Target, an archaeal anthranilate synthase: MSDTLLVDCYDSFTYNLYQQIGRLDREPKVVKNDEEIERILDMGFERIVFSPGPGKPEDSGVCRELVEETNKPILGVCLGHQVLVSQFKGKVVKGEPIHGKKDRIFHDNSSLFKDLPQGFQAGRYHSLIAQKIPSSFQKIAETRNKEIMAVRHRKKPLFGIQFHTESILTPLGDEIIKNFLQMEVV

Starting minibinder: MDFFEKMNRLVSEMEKYLNEDEIDELFDEQHEYFKENNGYGDDGDEDSLDKQIDILYSLFQEAIAKKRR

Predicted complex (target, then binder):
């Protein structure tokens, strides 16, 4: 049973992320972020994806509990990335709002970015950005202007990306999701 | 100097001589090099990261040499 749990943070992009995961592996199990943690933990899954969403990372519902209650790999997309940064005492701030802009992503070819070219295009749709990442995390991607675009926990299988893999503005987004879905966890 | 700082500085230098399309071509060529040589290596392989800088720099030097004839 190789199931992905997709936590829907009530975002319009979640359906596209659902479809992306489904066509690359199998359809994920979906819960809303206001679902009770005990019911989620009984569902059976091997990895977790937090969707984009409106609002602040503090208002992400069950996402914060899942980070504490499981050792399964977690990928946080946009809001989900900000949840990970904030929960581990990083700093998420309001930046200039971005409503669908493509940007070049430079990365360290680790984990999520295995075998991807430098300077790949990604779509950005956000008003909040990580200003300071926790010391327990490392930056694994940034823009030309040094804006943090992806992070990973140094010891736990926790990954965050600020950009949208499910966007048409991110042509290689499938490869990033595939890399997450194929990670081996010990 | 970490990998991101090295890459940012190299791209900044490239931008002084090359337009966006030419820079895209260099990244495409770099990617093709690694595809032909079994990829970018294992996670956190510093030798592979340093090689990325070296290859891109070499491609950059070739590109500006071609522009000068």
């Amino acid at each position: 049973m190789s199931d992905t749990l997709l936590v829907d943070c009530y975002d319009s992009f979640t359906y596209n992320l659902y479809q992306q995961i489904g066509r690359l592996d199998r359809e994920p199990k979906v819960v809303k972020n206001d679902e009770e943690i005990e019911r989620i933990l009984d569902m059976g899954f091997e990895r977790i994806v937090f969707s984009p969403g409106p609002g602040k990372p503090e208002d992400s519902g069950v996402c914060r509990e899942l980070v504490e209650e499981t050792n399964k790999p977690i990928l946080g997309v946009c809001l989900g990335h900000q949840v990970l940064v904030s929960q581990f005492k990083g700093k998420v701030v309001k930046g200039e709002p971005i409503h669908g802009k493509k940007d070049r992503i430079f990365h360290d070819n680790s984990s999520l970015f295995k075998d991807l070219p430098q300077g790949f295009q990604a779509g950005r749709y956000h008003s909040l950005i990580a200003q300071k990442i926790p010391s327990s995390f490392q930056k694994i991607a940034e823009t030309r202007n040094k804006e943090i675009m992806a992070v990973r926990h140094r010891k736990k299988p926790l990954f965050g990306i600020q950009f949208h893999t499910e966007s048409i503005l991110t042509p290689l987004g499938d490869e990033i999701i595939k890399n997450f879905l194929q990670m081996e966890v010990v | 100097m970490d990998f991101f700082e090295k890459m940012n500085r190299l791209v900044s230098e490239m931008e002084k001589y090359l337009n966006e399309d030419e820079i895209d071509e260099l990244f495409d060529e770099q990617h093709e090099y690694f595809k032909e040589n079994n990829g970018y290596g294992d996670d956190g392989d510093e030798d592979s990261l340093d090689k990325q800088i070296d290859i891109l720099y070499s491609l950059f030097q070739e590109a500006i040499a071609k522009k000068r004839r």

All the structures and binding outcomes here come from computer prediction, and none has been measured.

## Mutant 1

Q: What does V11R/D43S do to the starting design?

A: Predicted binding is much weaker. In the binder's first helix, Val11 rests against target Phe106 and Arg144. Arg11 keeps the Phe106 contact and pairs with target Glu142, but binder Asn8 loses its hydrogen bonds to Arg144. In the binder's loop, Ser43 largely preserves the contacts of Asp43 with target Ser110 and Ser111. Crowding two arginines may be the problem, though neither substitution is tested alone. The starting design remains the current lead.

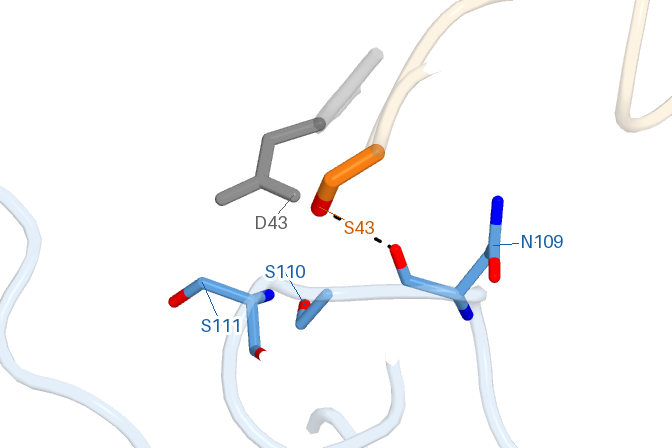
D43S beside target Asn109, Ser110 and Ser111, with the old side chain gray, the new one orange and target residues blue. Dashes in these pictures mark polar contacts in a single prediction; the discussion ignores those that don't recur across predictions.

## Mutant 2

Q: How does E15D, in the first helix, compare with the current lead?

A: Predicted binding is about the same. The shorter aspartate still forms a salt bridge with target Arg144, which seems to make up all that matters here, although binder Asn8 loses one hydrogen bond to that arginine. Glu15 stays.

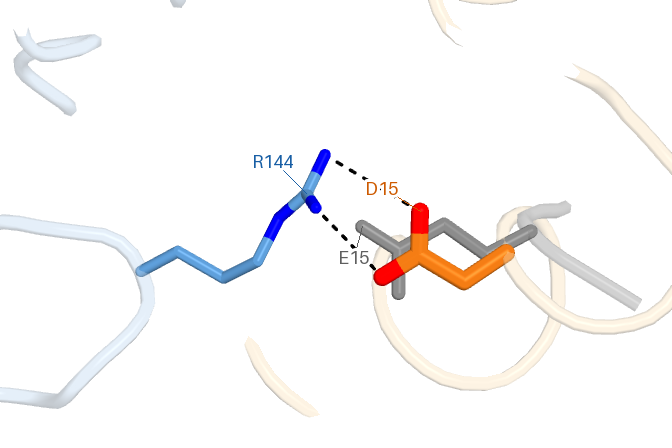
E15D next to target Arg144.

## Mutant 3

Q: What happens with F4L, near the start of the same helix?

A: The mutant has weaker predicted binding and is set aside. Phe4 lies across target His107, Asp108 and the strand from Lys139 to Glu142. Leucine gains target Phe106 but loses Asp108, Ala141 and Glu142. It is still hydrophobic, yet probably covers this broad patch less well than a flat ring.

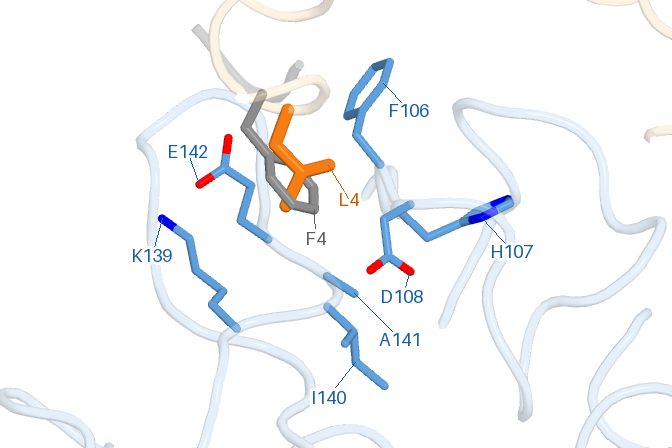
F4L among target Phe106 to Asp108 and Lys139 to Glu142.

## Mutant 4

Q: What is the effect of D24Q in the second helix?

A: Predicted binding holds roughly steady. The salt bridge from Asp24 to target Arg104 becomes a hydrogen bond from Gln24. A neutral partner appears sufficient, perhaps because binder Glu20 still offers the arginine a negative charge. Asp24 is retained.

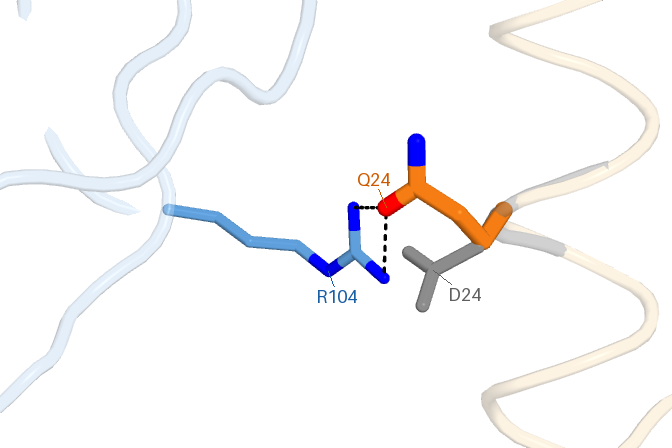
D24Q next to target Arg104.

## Mutant 5

Q: How does F4N fare?

A: Predicted binding is far weaker, and the binder cannot be placed reliably on the target, so its new contacts are unknown. A small, polar asparagine presumably cannot replace the ring's broad contact around target His107 and Ile140. Phe4 stays.

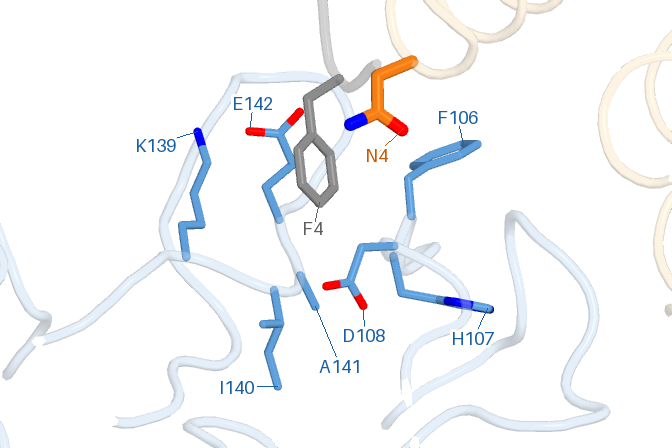
F4N with target Phe106 to Asp108 and Lys139 to Glu142.

## Mutant 6

Q: What follows from M7E in the first helix?

A: Much weaker binding is predicted, again with an uncertain binding position. Met7 nestles against target Phe106 and Gln118. Glutamate likely brings a charge that is costly to bury beside an aromatic ring. The current lead keeps its methionine.

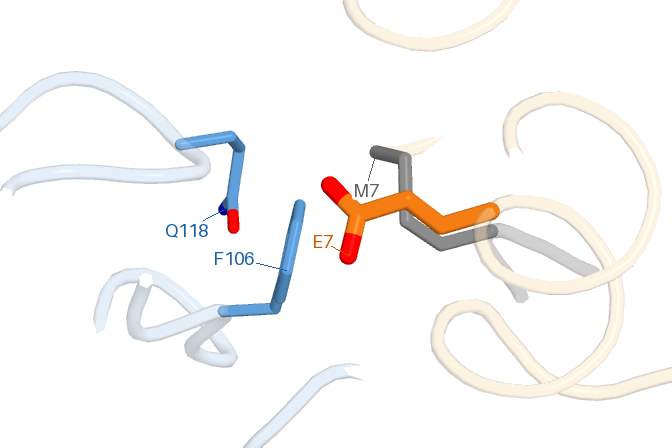
M7E beside target Phe106 and Gln118.

## Mutant 7

Q: What does the pair F3M/Y40F do?

A: It makes predicted binding much weaker, and neither substitution is kept. In the first helix, Phe3 touches target Gln118, whereas Met3 meets Asp108. In the loop, removing the Tyr40 hydroxyl trades target Asn109 for Pro117, while Asp115 and Leu116 stay in contact. Binder Phe27 also leaves Gln118, and binder Asn8 loses its bond to the target Arg144 backbone. The interface seems to shift, but either substitution could be responsible.

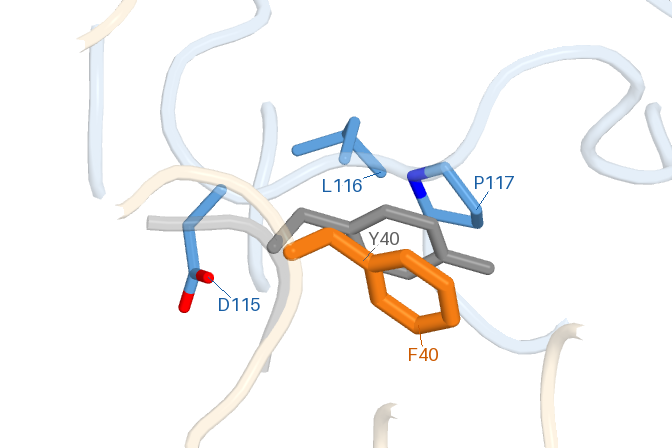
Y40F near target Asp115, Leu116 and Pro117, with the old binder laid onto the new pose.

## Mutant 8

Q: What comes of K35I in the second helix?

A: Predicted binding is stronger, and this mutant becomes the current lead. Neither lysine nor isoleucine makes a lasting contact with the target, so the contacts do not explain the gain. An effect on the binder's own shape is possible.

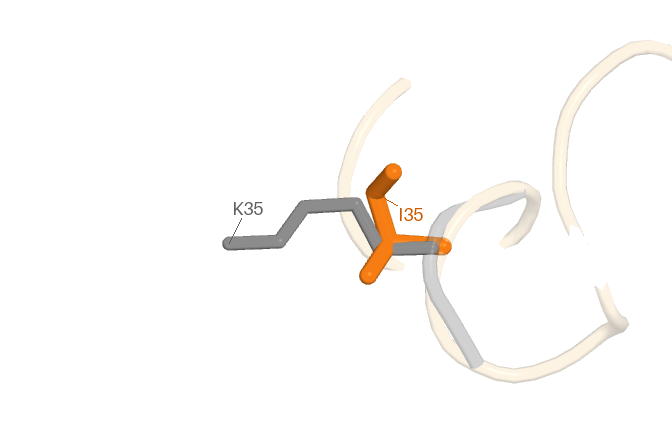
K35I, with no target residue close enough to be drawn.

## Mutant 9

Q: How does I23L/F34M, also in the second helix, change things?

A: Stronger binding is predicted, so both substitutions join Ile35 in the current lead. Position 23 only grazes target Arg104 before and after, and position 34 has no persistent target contact. Binder Phe27 now also leans on Arg104, while binder Tyr40 loses a backbone hydrogen bond to target Asp115. The helix may settle differently, but neither substitution can be credited alone.

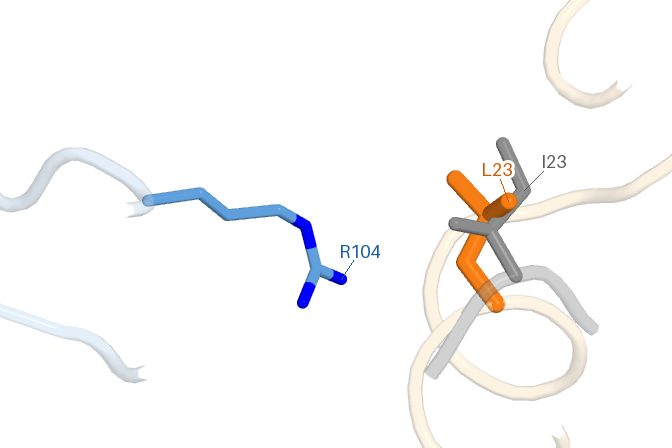
I23L near target Arg104.

## Mutant 10

Q: What is the result of F3R?

A: Predicted binding is weaker, so Phe3 stays. The ring's contact with target Gln118 gives way to a salt bridge between Arg3 and target Asp108, and binder Asp2 pairs with target Lys139. These exposed charge pairs may be worth less than the aromatic packing they replace.

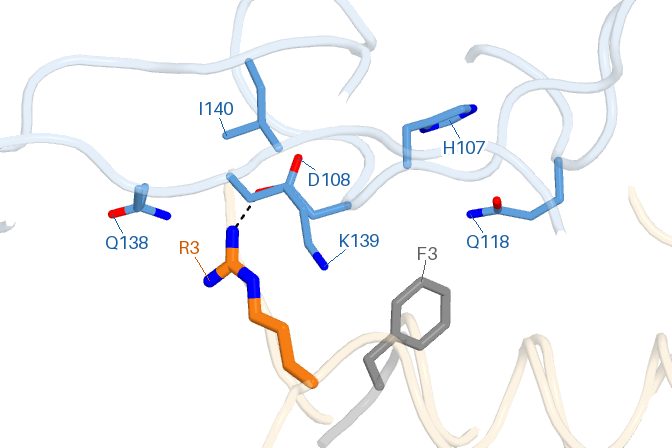
F3R among target His107, Asp108, Gln118, Lys139 and Ile140.

## Mutant 11

Q: How does F4N behave in the current lead, which now carries I23L/F34M/K35I?

A: Once more, predicted binding is far weaker. Asn4 only brushes target Lys139 and Glu142, leaving most of the ring's patch uncovered. Binder Asn8 and Leu49 also lose contacts, suggesting that Phe4 helps seat other parts of the interface. It is retained.

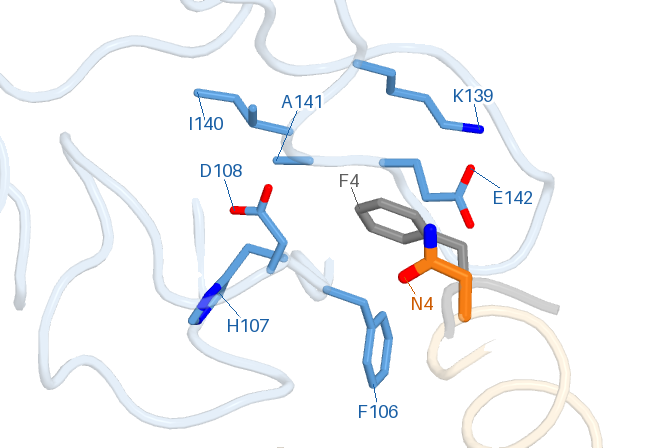
F4N facing target Phe106 to Asp108 and Lys139 to Glu142.

## Mutant 12

Q: What does L49N do in the third helix?

A: Binding is predicted to be weaker. Leu49 sits against target Asp108, while Asn49 makes only slight contact with Asp108 and Asn109. Asparagine is short and a poor helix former, and either property could contribute. The current lead is unchanged.

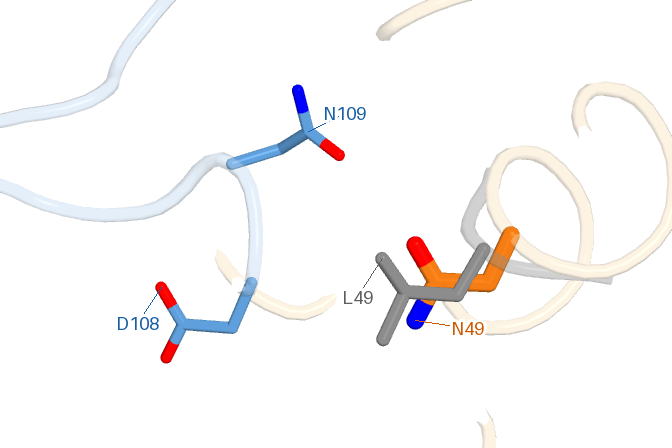
L49N near target Asp108 and Asn109.

## Mutant 13

Q: What happens with E20D in the second helix?

A: There is little change in predicted binding. Both acids form a salt bridge and a backbone hydrogen bond with target Arg104, whose long side chain can probably adjust to either length. Glu20 stays.

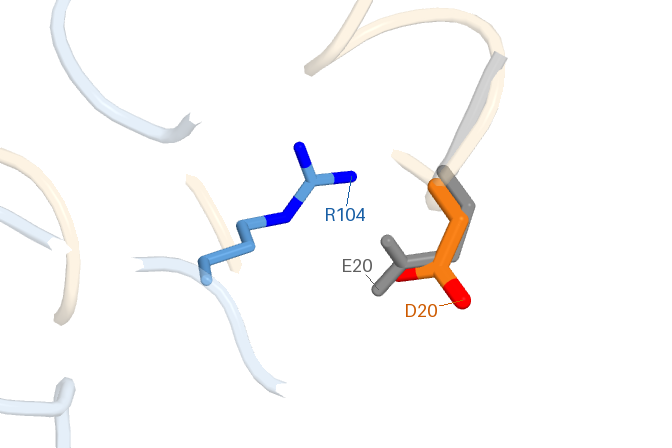
E20D next to target Arg104.

## Mutant 14

Q: How does F4D/D43M perform?

A: Its predicted binding is much weaker, no dependable binding position emerges, and it is discarded. Asp4 puts a charge where the ring lay. Met43 cannot reproduce the side-chain hydrogen bond to target Ser111 or the salt bridge to target Arg152 that Asp43 makes in the current lead. Earlier mutants make position 4 a likely cause, but the two effects are not separated.

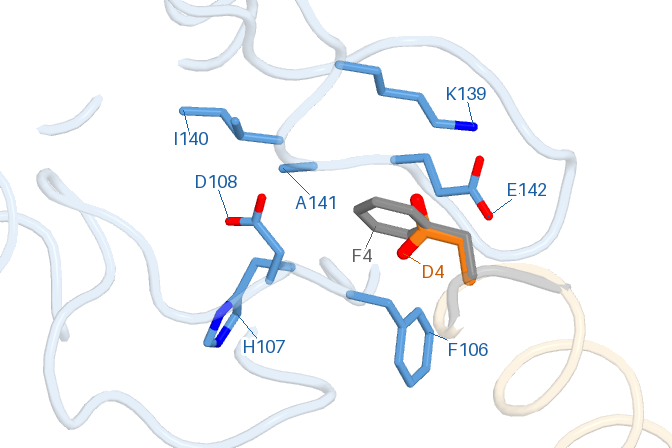
F4D with target Phe106 to Asp108 and Lys139 to Glu142, the mutant laid onto the earlier design's pose.

## Mutant 15

Q: What is the effect of H31N in the second helix?

A: Predicted binding is essentially level. Asn31 keeps the histidine's contact with target Pro117 and adds a hydrogen bond to the target Asp115 backbone. Binder Phe3, Phe4 and Glu15 each lose some packing, so gains and losses may cancel. His31 remains.

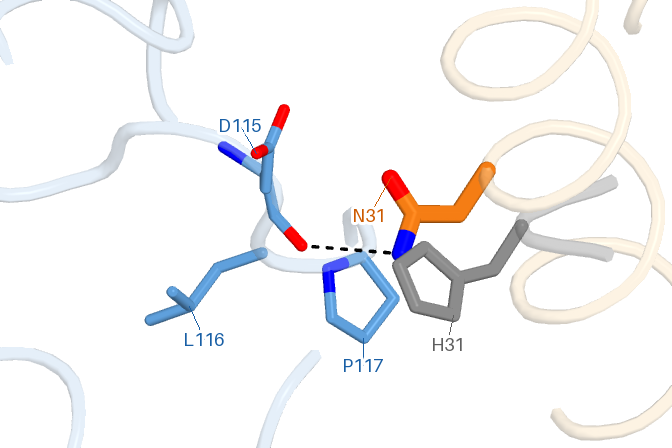
H31N beside target Asp115, Leu116 and Pro117.

## Mutant 16

Q: What comes of S12G/F27L, one substitution in each of the first two helices?

A: Predicted binding hardly moves, and the pair is not adopted. Position 12 only skims target Arg144 as either residue. Phe27 covers target Arg104, Phe106, Gln118 and Gly119, whereas Leu27 makes only light contacts and none with Phe106. Binder Leu23 now presses against Arg104, which may compensate.

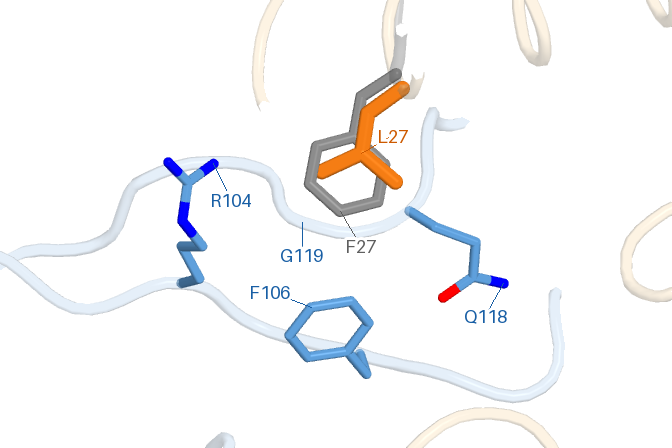
F27L facing target Arg104, Phe106, Gln118 and Gly119.

## Mutant 17

Q: What does G44S do in the binder's loop?

A: The predicted strength of binding is about equal. Gly44 lies at the fringe of target Asp108 to Ser110, and serine adds hydrogen bonds to the backbone and side chain of Asp108. These may merely replace bonds to water. Gly44 stays.

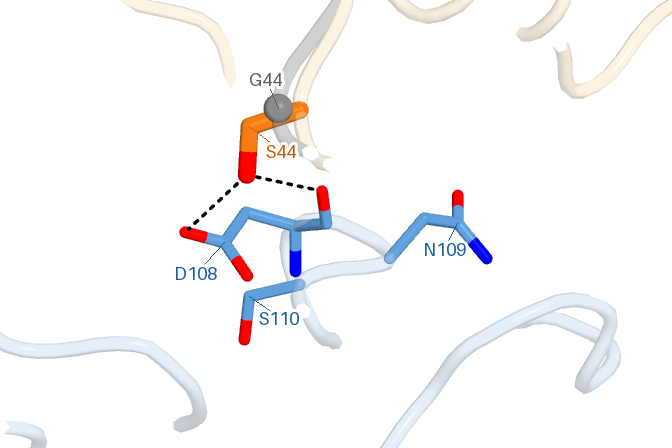
G44S near target Asp108, Asn109 and Ser110.

## Mutant 18

Q: How does L49Q compare with the current lead?

A: Predicted binding is much the same, and Leu49 is kept. Like Asn49, Gln49 makes only faint contact with target Asp108, so losing the leucine's packing cannot alone explain the asparagine result. Glutamine may suit the helix better, or binder Phe3, which now touches Asp108, may fill in.

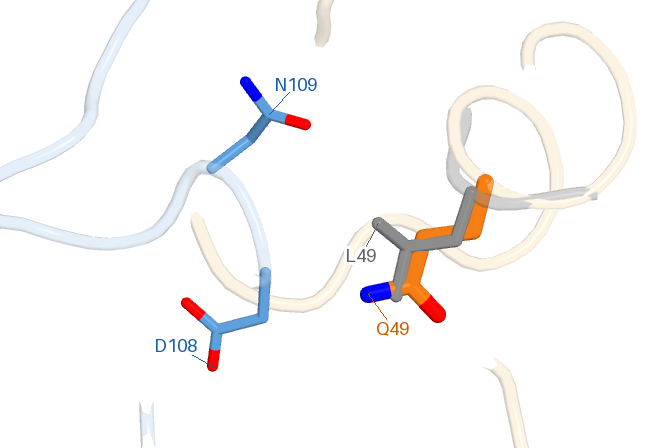
L49Q near target Asp108 and Asn109.

The best design overall is mutant 9, which carries I23L/F34M/K35I and has stronger predicted binding than the start, with a confidently modelled interface.

Final sequence: MDFFEKMNRLVSEMEKYLNEDELDELFDEQHEYMIENNGYGDDGDEDSLDKQIDILYSLFQEAIAKKRR

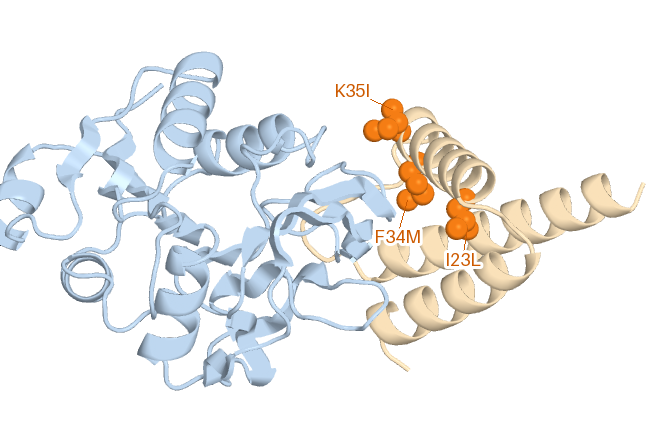
The whole final complex, with the target pale blue, the binder pale orange and the side chains that differ from the start as orange spheres.

## What this target wants from a binder

The predictions favor a large aromatic side chain at binder position 4, spread over target His107, Asp108 and Lys139 to Glu142. They also favor an uncharged, hydrophobic residue at position 7 against target Phe106 and Gln118, and phenylalanine at position 3 among the residues tried. Val11 and Tyr40 are sensible to keep, though each is changed only as part of a pair.

The polar contacts look more forgiving. Either acid serves at binder position 15 for target Arg144 and at position 20 for target Arg104, and position 24 accepts a neutral hydrogen-bonding partner. Position 49 takes leucine or glutamine. The predicted gains come from Ile35 and the Leu23/Met34 pair, second-helix residues with little or no direct target contact.

The predictions argue against a smaller or polar residue at binder position 4, glutamate at 7, arginine at 3 and asparagine at 49. Extra hydrogen bonds or salt bridges at the edge of the interface do not by themselves bring stronger predicted binding.